# Side-chain edits in a minibinder against a cyclic nucleotide-binding domain

A leucine near the very start of the target chain offers a hydrophobic foothold in a site that also takes in a threonine-rich loop, strands bearing acidic residues and a charged helix. The target was a cyclic nucleotide-binding domain-containing protein from Alphaproteobacteria, possibly a single domain of it, and the binder was an 84-residue minibinder.

Target sequence: MELAKVATATTQFLPFLDPAEESALLAAAPVKSFARDQVVFEQNVSLRAIFLVDDGSVRVERQDRGAMIPIAVLGAGEFFGEMSFVDGTPTSARVIADEPTRLRVIDTATVDSLTKADPGFAARLYRSIAAILAERLRLTSMRAYGDQSWG

Starting binder sequence: MSEELRRKMKAFMRRNPDTSGKSNEELREEVRELVKELLKNGHSPEEILMAFDAVAKEVAKELGVTVYHFNWLFSMFLKVLEEQ

This is the structural model for those sequences.
């Protein structure tokens, strides 16, 4: 199918990995399926993994002092869980499937194994995560001002 | 690539690519309407995806983001095109 080949140039979960590296990582990652409204993980749990959305979407919610604060909706081709993965802190938000959703789960053992085989892998992985976090931060700033007239 | 196709794709991406305040289904329906129009105008699925790729790179550069920003939207285009 030629559509899939055209598509691969645009859809990279981790923009600084080589395509072959990303394919190997995805092949190593277990797939988990979730029904609409099924909780992927709760806020404040110990969980060090990156979740890639293969299909579907998830909503990210944070409970703070009794109020539920919607944070984001993430769909196919996006990832989450990266903050806990990077720094080992408990999850900062609850993640729930917003429709039938398929996720790939990348744990620290998989990342350590790939890094041992190629030390440059970790550098490219963390660079990819950093770029996406920076992008998310910029987009949050734009939304704070985004519907204002800028000129 | 057709200038009409590029223009329509860019207008779509700049107008409302963000899911803030929109349900997944609302955005998918907007994609479906655009894809239907582009197919009716004679553009092939391959042309539509190639235009998406080119325009996403343009818009990403203008916004100072990677093309990762458009991953979810791209997957919707692919899924909608597969339905046709």
């Amino acid at each position: 199918m030629e559509l899939a080949k055209v598509a691969t140039a645009t859809t990279q979960f981790l923009p600084f990995l080589d395509p072959a590296e990303e394919s190997a990582l995805l092949a190593a990652a277990p797939v988990k399926s979730f029904a609409r409204d099924q909780v992927v993980f709760e806020q404040n749990v110990s969980l060090r993994a990156i979740f890639l959305v293969d299909d579907g979407s998830v909503r990210v919610e944070r409970q703070d002092r009794g109020a539920m604060i919607p944070i984001a909706v993430l769909g196919a081709g996006e990832f989450f869980g990266e903050m806990s993965f990077v720094d080992g802190t408990p999850t900062s938000a609850r993640v729930i499937a917003d429709e039938p959703t398929r996720l790939r789960v990348i744990d620290t053992a998989t990342v350590d194994s790939l890094t041992k085989a190629d030390p440059g892998f970790a550098a490219r992985l963390y660079r990819s995560i950093a770029a996406i976090l920076a992008e998310r931060l910029r987009l949050t700033s734009m939304r704070a001002y985004g519907d204002q007239s800028w000129g | 690539m057709s200038e009409e196709l590029r223009r329509k794709m860019k207008a779509f991406m700049r107008r409302n690519p963000d899911t803030s305040g929109k349900s997944n289904e609302e955005l998918r329906e907007e994609v479906r309407e655009l894809v239907k129009e582009l197919l009716k105008n004679g553009h092939s699925p391959e042309e539509i995806l190639m235009a998406f790729d080119a325009v996403a790179k343009e818009v990403a550069k203008e916004l100072g983001v990677t093309v990762y920003h458009f991953n979810w939207l791209f997957s919707m285009f692919l899924k909608v095109l597969e339905e046709q």

All structures and binding effects described here were predicted by a model, and experiments might show otherwise. Each mutant was built from and compared with the template, meaning the best design up to that point. Edited residues always belong to the binder.

## 1. Lys79Gln

Lys79, in binder helix 4, formed a salt bridge with target Asp55. With glutamine in its place, the mutant came out far behind in the prediction. It could not be placed reliably on the target, which suggests that the charge pair helped to locate helix 4.

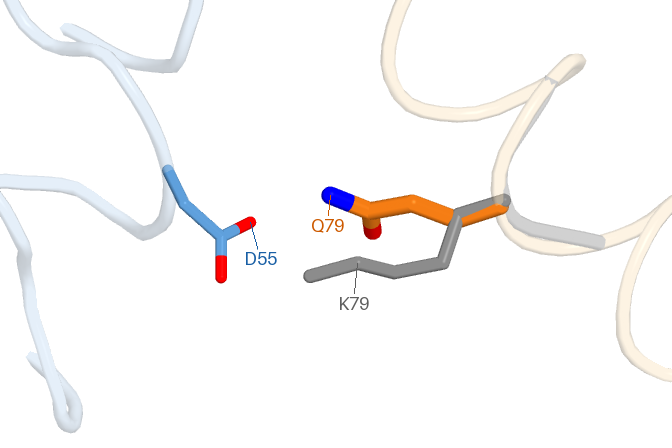
Lys79Gln beside target Asp55, with the mutant laid onto the template's pose and the old side chain in gray, the new in orange and the target in blue. Throughout, dashed lines are the polar contacts of just the one model drawn; the text follows the consensus of the predictions, so the two can differ.

## 2. Ala56Ser

Ala56, in helix 3, had no lasting contact with the target. The serine mutant came out behind in the prediction, and its binding mode was uncertain. The contacts do not explain this, although serine's lower helix propensity may have contributed.

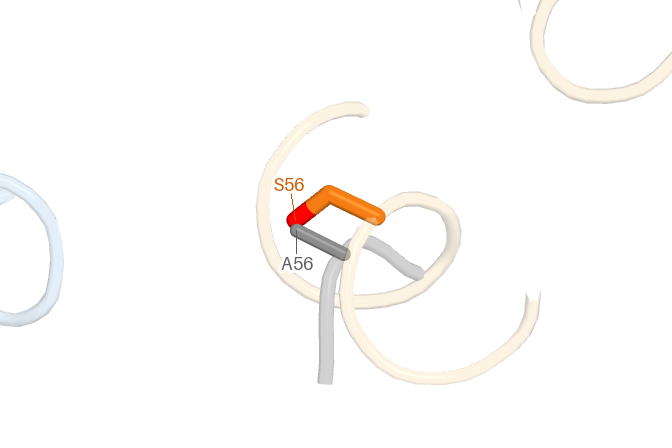
Ala56Ser, with no target residue near enough to be drawn.

## 3. Asp18Glu

The loop residue Asp18 was salt-bridged to target Arg143. Lengthening it to glutamate left the mutant about level with the template, which was retained. Glu18 lacked the bridge and lay near the like charge of target Glu78, so this particular ion pair probably contributed little.

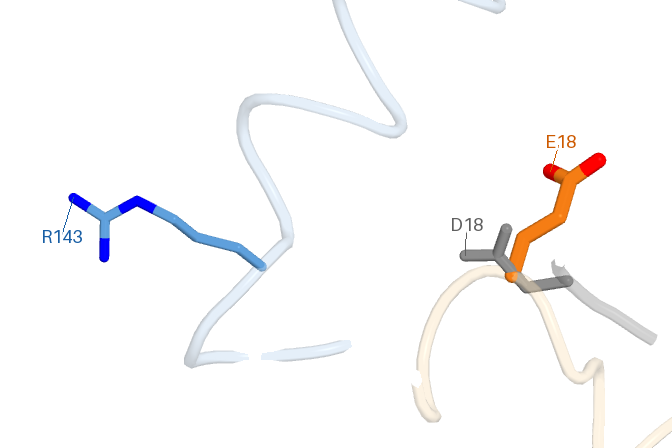
Asp18Glu beside target Arg143.

## 4. Thr66Trp/Lys79Ile

Thr66, in the loop before helix 4, hydrogen-bonded to target Glu135 through both backbone and side chain, while Lys79 paired with target Asp55. The double mutant came out far behind in the prediction, and no dependable complex emerged. Losing the lysine could have been enough, as mutant 1 suggested, so the effect of the tryptophan remained unknown.

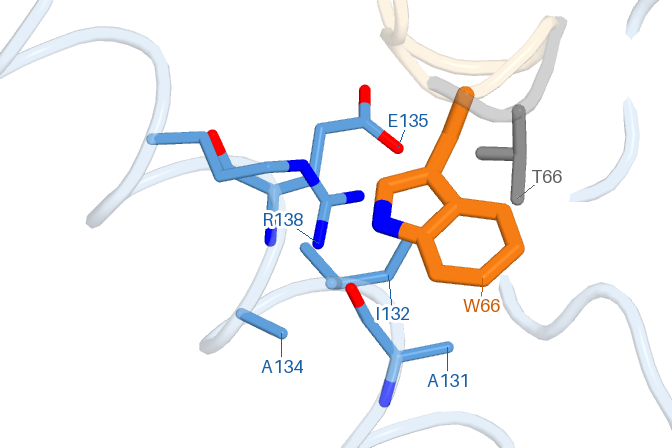
Thr66Trp laid onto the template's pose, near target Ile132, Glu135 and Arg138.

## 5. Leu63Arg/Asn71Tyr

Leu63, in helix 3, only grazed target Met142. Asn71, in helix 4, rested on target Thr11 and Gly77 and hydrogen-bonded to the backbone of Gln12 and Gly77. The prediction put this mutant far behind, with no well-defined placement. A tyrosine ring may have been too large for the asparagine's polar niche, but neither edit was tested alone.

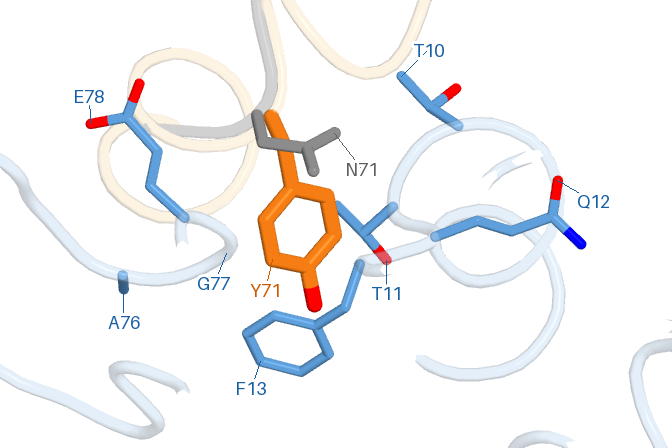
Asn71Tyr laid onto the template's pose, among target residues including Thr11, Gln12 and Gly77.

## 6. Gly21Phe

Gly21 lay in a binder loop and made no persistent contact with the target. The phenylalanine mutant came out far ahead in the prediction and became the template.

The new ring lay against target Arg143, and the binder shifted on the target. Binder Ser20 now touched target Ala72, and binder Asn24 exchanged its hydrogen bond to target Glu99 for bonds to Asp98. Binder Tyr68 lost its packing with target Glu78 and its bond to the Phe79 backbone. Aromatic rings pair well with arginine's flat, cationic end, which plausibly explains the gain, though replacing glycine may also have stiffened the loop.

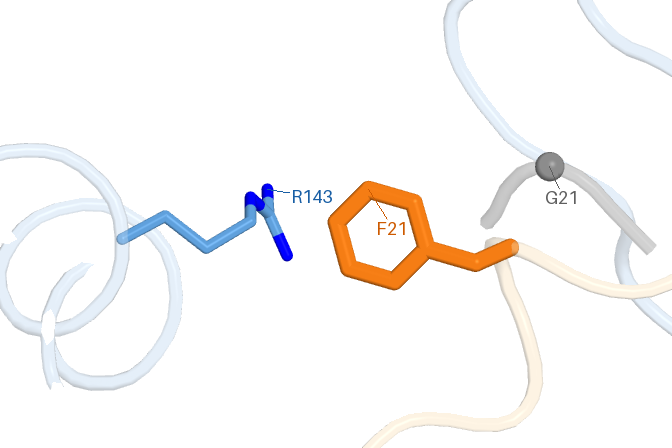
Gly21Phe beside target Arg143, with the earlier binder laid onto the new pose.

## 7. Phe21Gly/Leu63Asp

In the new template, Phe21 rested on target Arg143 and Leu63 on target Trp150. Replacing both sent the mutant far behind in the prediction, and its position on the target was unresolved. Undoing the previous gain was a likely cause. A charge beside the tryptophan may have added a cost that could not be separated.

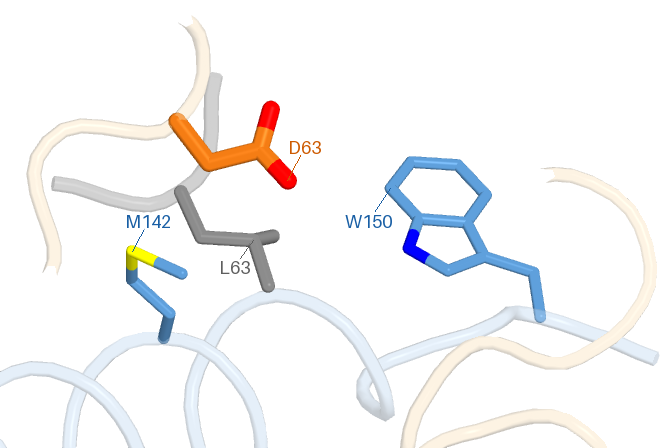
Leu63Asp with target Met142 and Trp150.

## 8. Glu25Arg

Glu25, in helix 2, formed a salt bridge with target Arg36. The charge reversal came out far behind in the prediction. Arg25 remained close to that arginine, so attraction had presumably turned into repulsion. Farther away, binder Tyr68 lost its contacts with target Ala9 and the Thr11 backbone.

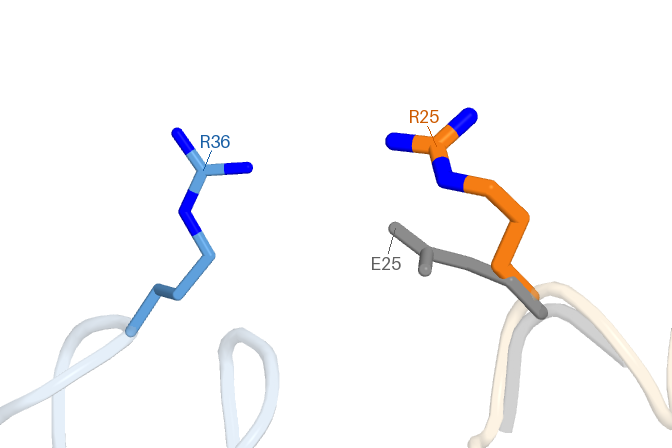
Glu25Arg beside target Arg36.

## 9. His69Gln/Trp72Arg

Both edits fell in helix 4. His69 brushed target Glu78, Glu135 and Leu139, while Trp72 covered target Ser57, Val73, Gly75, Ala76 and Glu78 and shared a backbone hydrogen bond with Ala76. This mutant came out ahead in the prediction, and both edits were carried forward.

Gln69 settled against target Leu139, and Arg72 against target Gly75 and Glu78. Binder Asn24 moved from target Asp98 to Gly56, Ser57 and Glu99. A positive side chain may suit the acidic surroundings of Glu78, although no salt bridge appeared there and either edit could have supplied the gain.

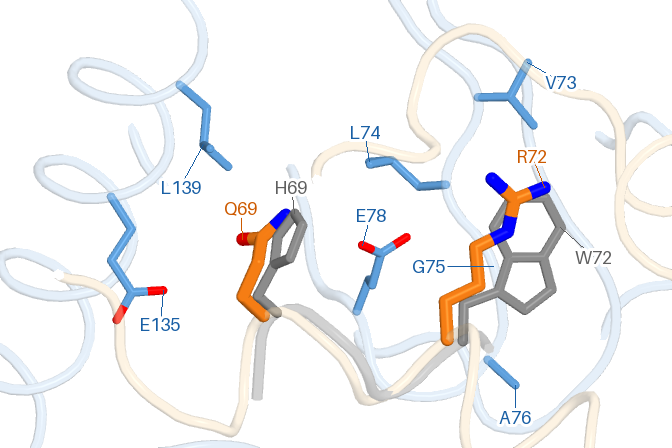
His69Gln/Trp72Arg with target residues including Gly75, Glu78, Glu135 and Leu139.

## 10. Arg72Pro

Arg72 lay against target Gly75 and Glu78. With proline there, the mutant fell far behind in the prediction. Proline touched the same residues, so the contacts offer little explanation. It may have strained helix 4, and it also removed a positive charge near the target's glutamate.

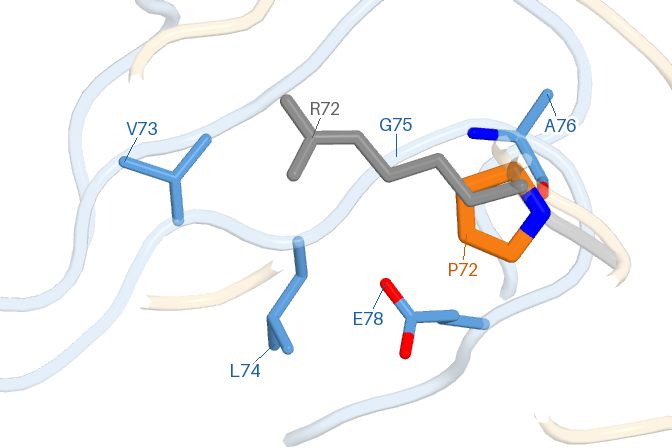
Arg72Pro with target Val73 through Ala76 and Glu78.

## 11. Leu49Met

Leu49, in helix 3, made hydrophobic contact with target Leu3 and Val6. Methionine came out ahead in the prediction, and this mutant became the template. Met49 kept the same partners, while binder Asp53 gained a hydrogen bond to the target's Thr8 backbone and binder Tyr68 engaged target Ala9 and the Thr11 backbone. The flexible, unbranched side chain may have let the binder settle more closely along the target's N-terminal segment.

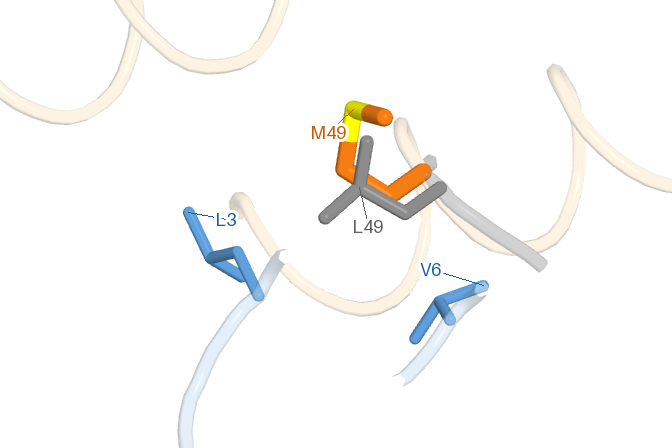
Leu49Met with target Leu3 and Val6.

## 12. Arg72Met

Arg72 still contacted target Gly75 and Glu78 in the updated template. Its methionine mutant came out far behind in the prediction and had no trustworthy docked arrangement. Because methionine suits helices, helix strain could not readily explain both this result and that of proline. The position may need a large, flat end group able to donate hydrogen bonds, as both arginine and the original tryptophan have.

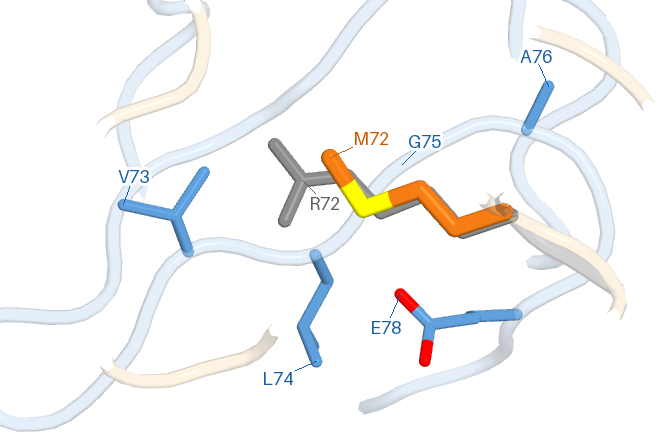
Arg72Met with target Val73 through Ala76 and Glu78.

## 13. Pro17Val/Tyr68Phe

The loop residue Pro17 lightly touched target Leu139. Tyr68, in helix 4, lay along target Ala9 and Thr11 through Pro15, hydrogen-bonding to Thr11. The mutant came out about even in the prediction and was not carried forward.

Val17 reached target Leu139 and Trp150, whereas Phe68 lost the hydrogen bonds and kept only target Gln12 and Pro15. A gain at one position may have offset a loss at the other, so the tyrosine hydroxyl was not shown to be dispensable.

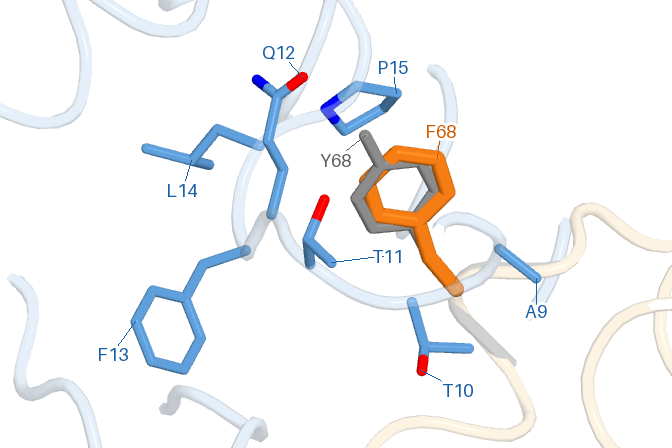
Tyr68Phe with target Ala9 through Pro15.

## 14. Ser20Thr

Ser20, in a loop, touched target Ala72 and formed a backbone-to-backbone hydrogen bond with target Val73. The prediction placed the threonine mutant behind. Both local contacts survived, but the Asp53 and Tyr68 contacts that the binder had gained with Met49 disappeared. The added methyl group may have nudged the binder enough to disturb that distant patch.

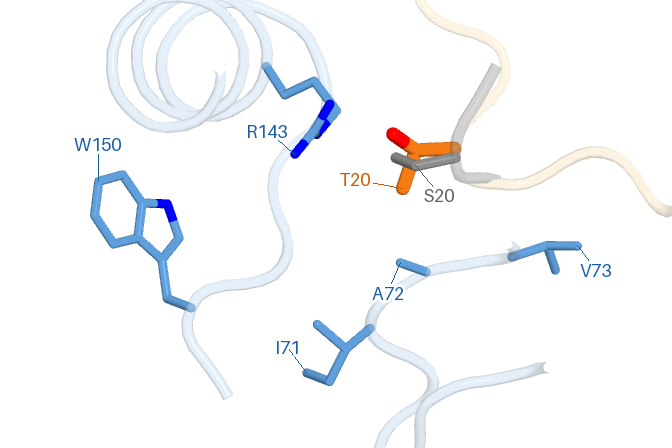
Ser20Thr with target Ile71, Ala72, Val73, Arg143 and Trp150.

## 15. Val65Glu

Val65, in the loop before helix 4, sat against target Glu135 and Leu139. The glutamate mutant came out behind in the prediction. Glu65 formed a salt bridge with target Arg138, but it lay near the negative Glu135 and no longer packed against Leu139. Binder Gly64 also lost its backbone bond to Arg138. These costs apparently outweighed the new ion pair.

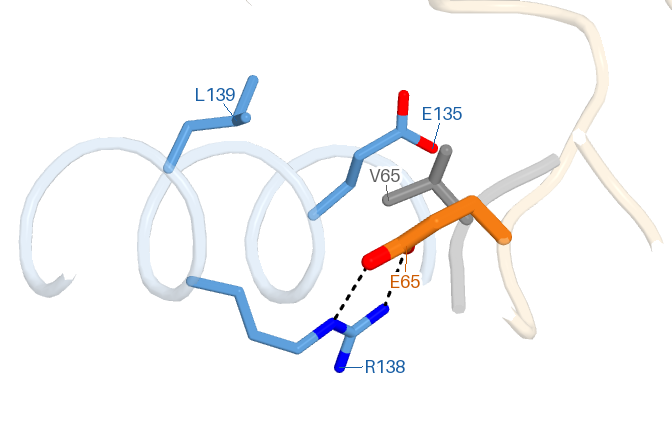
Val65Glu with target Glu135, Arg138 and Leu139.

## 16. Val65Thr

The same valine, seated on target Glu135 and Leu139, was exchanged for threonine, which is similar in shape but polar. In the prediction, this mutant also came out behind. Thr65 only skimmed target Glu135 and Arg138, and binder Thr66 lost its backbone bond to Glu135. Both polar replacements gave up Leu139, pointing to a preference for a nonpolar side chain here.

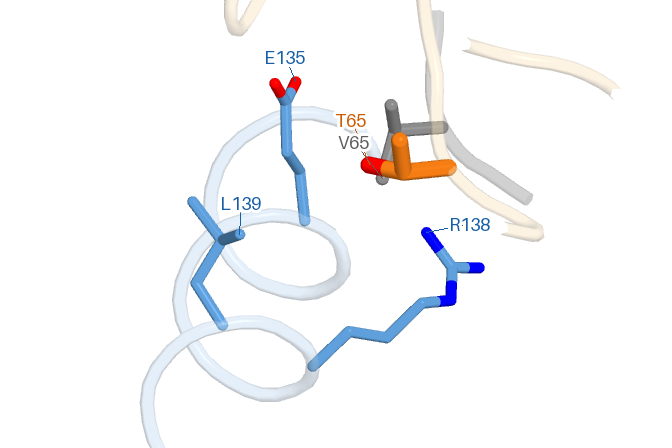
Val65Thr with target Glu135, Arg138 and Leu139.

## 17. Met49Val/Met50Leu

In helix 3, Met49 contacted target Leu3 and Val6, and Met50 contacted Val6. The double mutant came out behind in the prediction. The new residues kept those partners and Val49 added target Ala7, but binder Asn24 lost contacts with target Gly56, Ser57 and Glu99. Branched side chains may have seated the helix differently, though neither edit could be singled out.

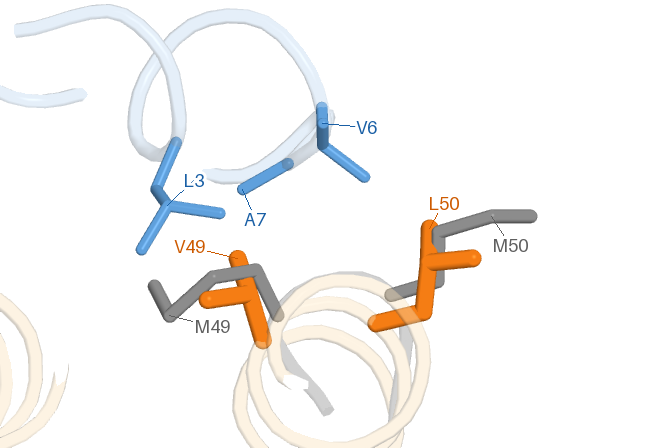
Met49Val/Met50Leu with target Leu3, Val6 and Ala7.

## The final design

Mutant 11 was the best design overall, carrying Gly21Phe/Leu49Met/His69Gln/Trp72Arg. It came out far ahead of the starting binder in the prediction, and its interface was modelled with confidence.

Final binder sequence: MSEELRRKMKAFMRRNPDTSFKSNEELREEVRELVKELLKNGHSPEEIMMAFDAVAKEVAKELGVTVYQFNRLFSMFLKVLEEQ

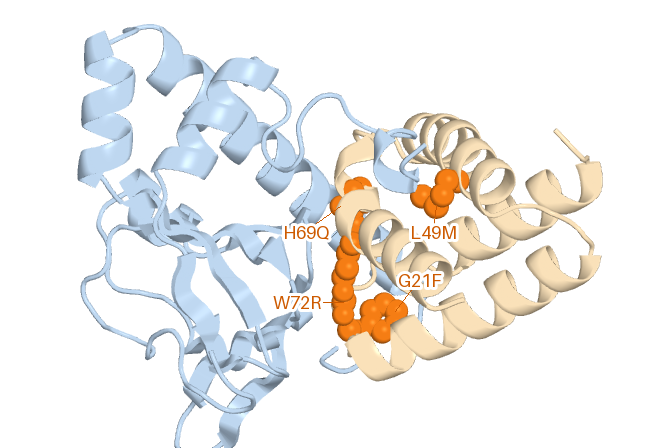
The final complex, with the target in pale blue, the binder in pale orange and side chains that differ from the start as orange spheres.

## What the target wants from a binder

The predictions favored an aromatic ring at binder position 21 against target Arg143, a flexible methionine at 49 against target Leu3 and Val6, and a small nonpolar residue at 65 against target Leu139. Along helix 4, they favored arginine at 72 near target Glu78, introduced together with glutamine at 69, and lysine at 79 opposite target Asp55. Binder Ser20, Thr66, Tyr68 and Asn71 supplied hydrogen bonds in the final model, although the value of those bonds was not isolated.

The predictions argued against removing the positive charge at 79, placing arginine at 25 near target Arg36, or using proline or methionine at 72. Polar residues at 65, serine at 56 and threonine at 20 carried smaller costs. Overall, they favored side chains that suited their immediate neighbors while leaving the rest of this broad interface well seated.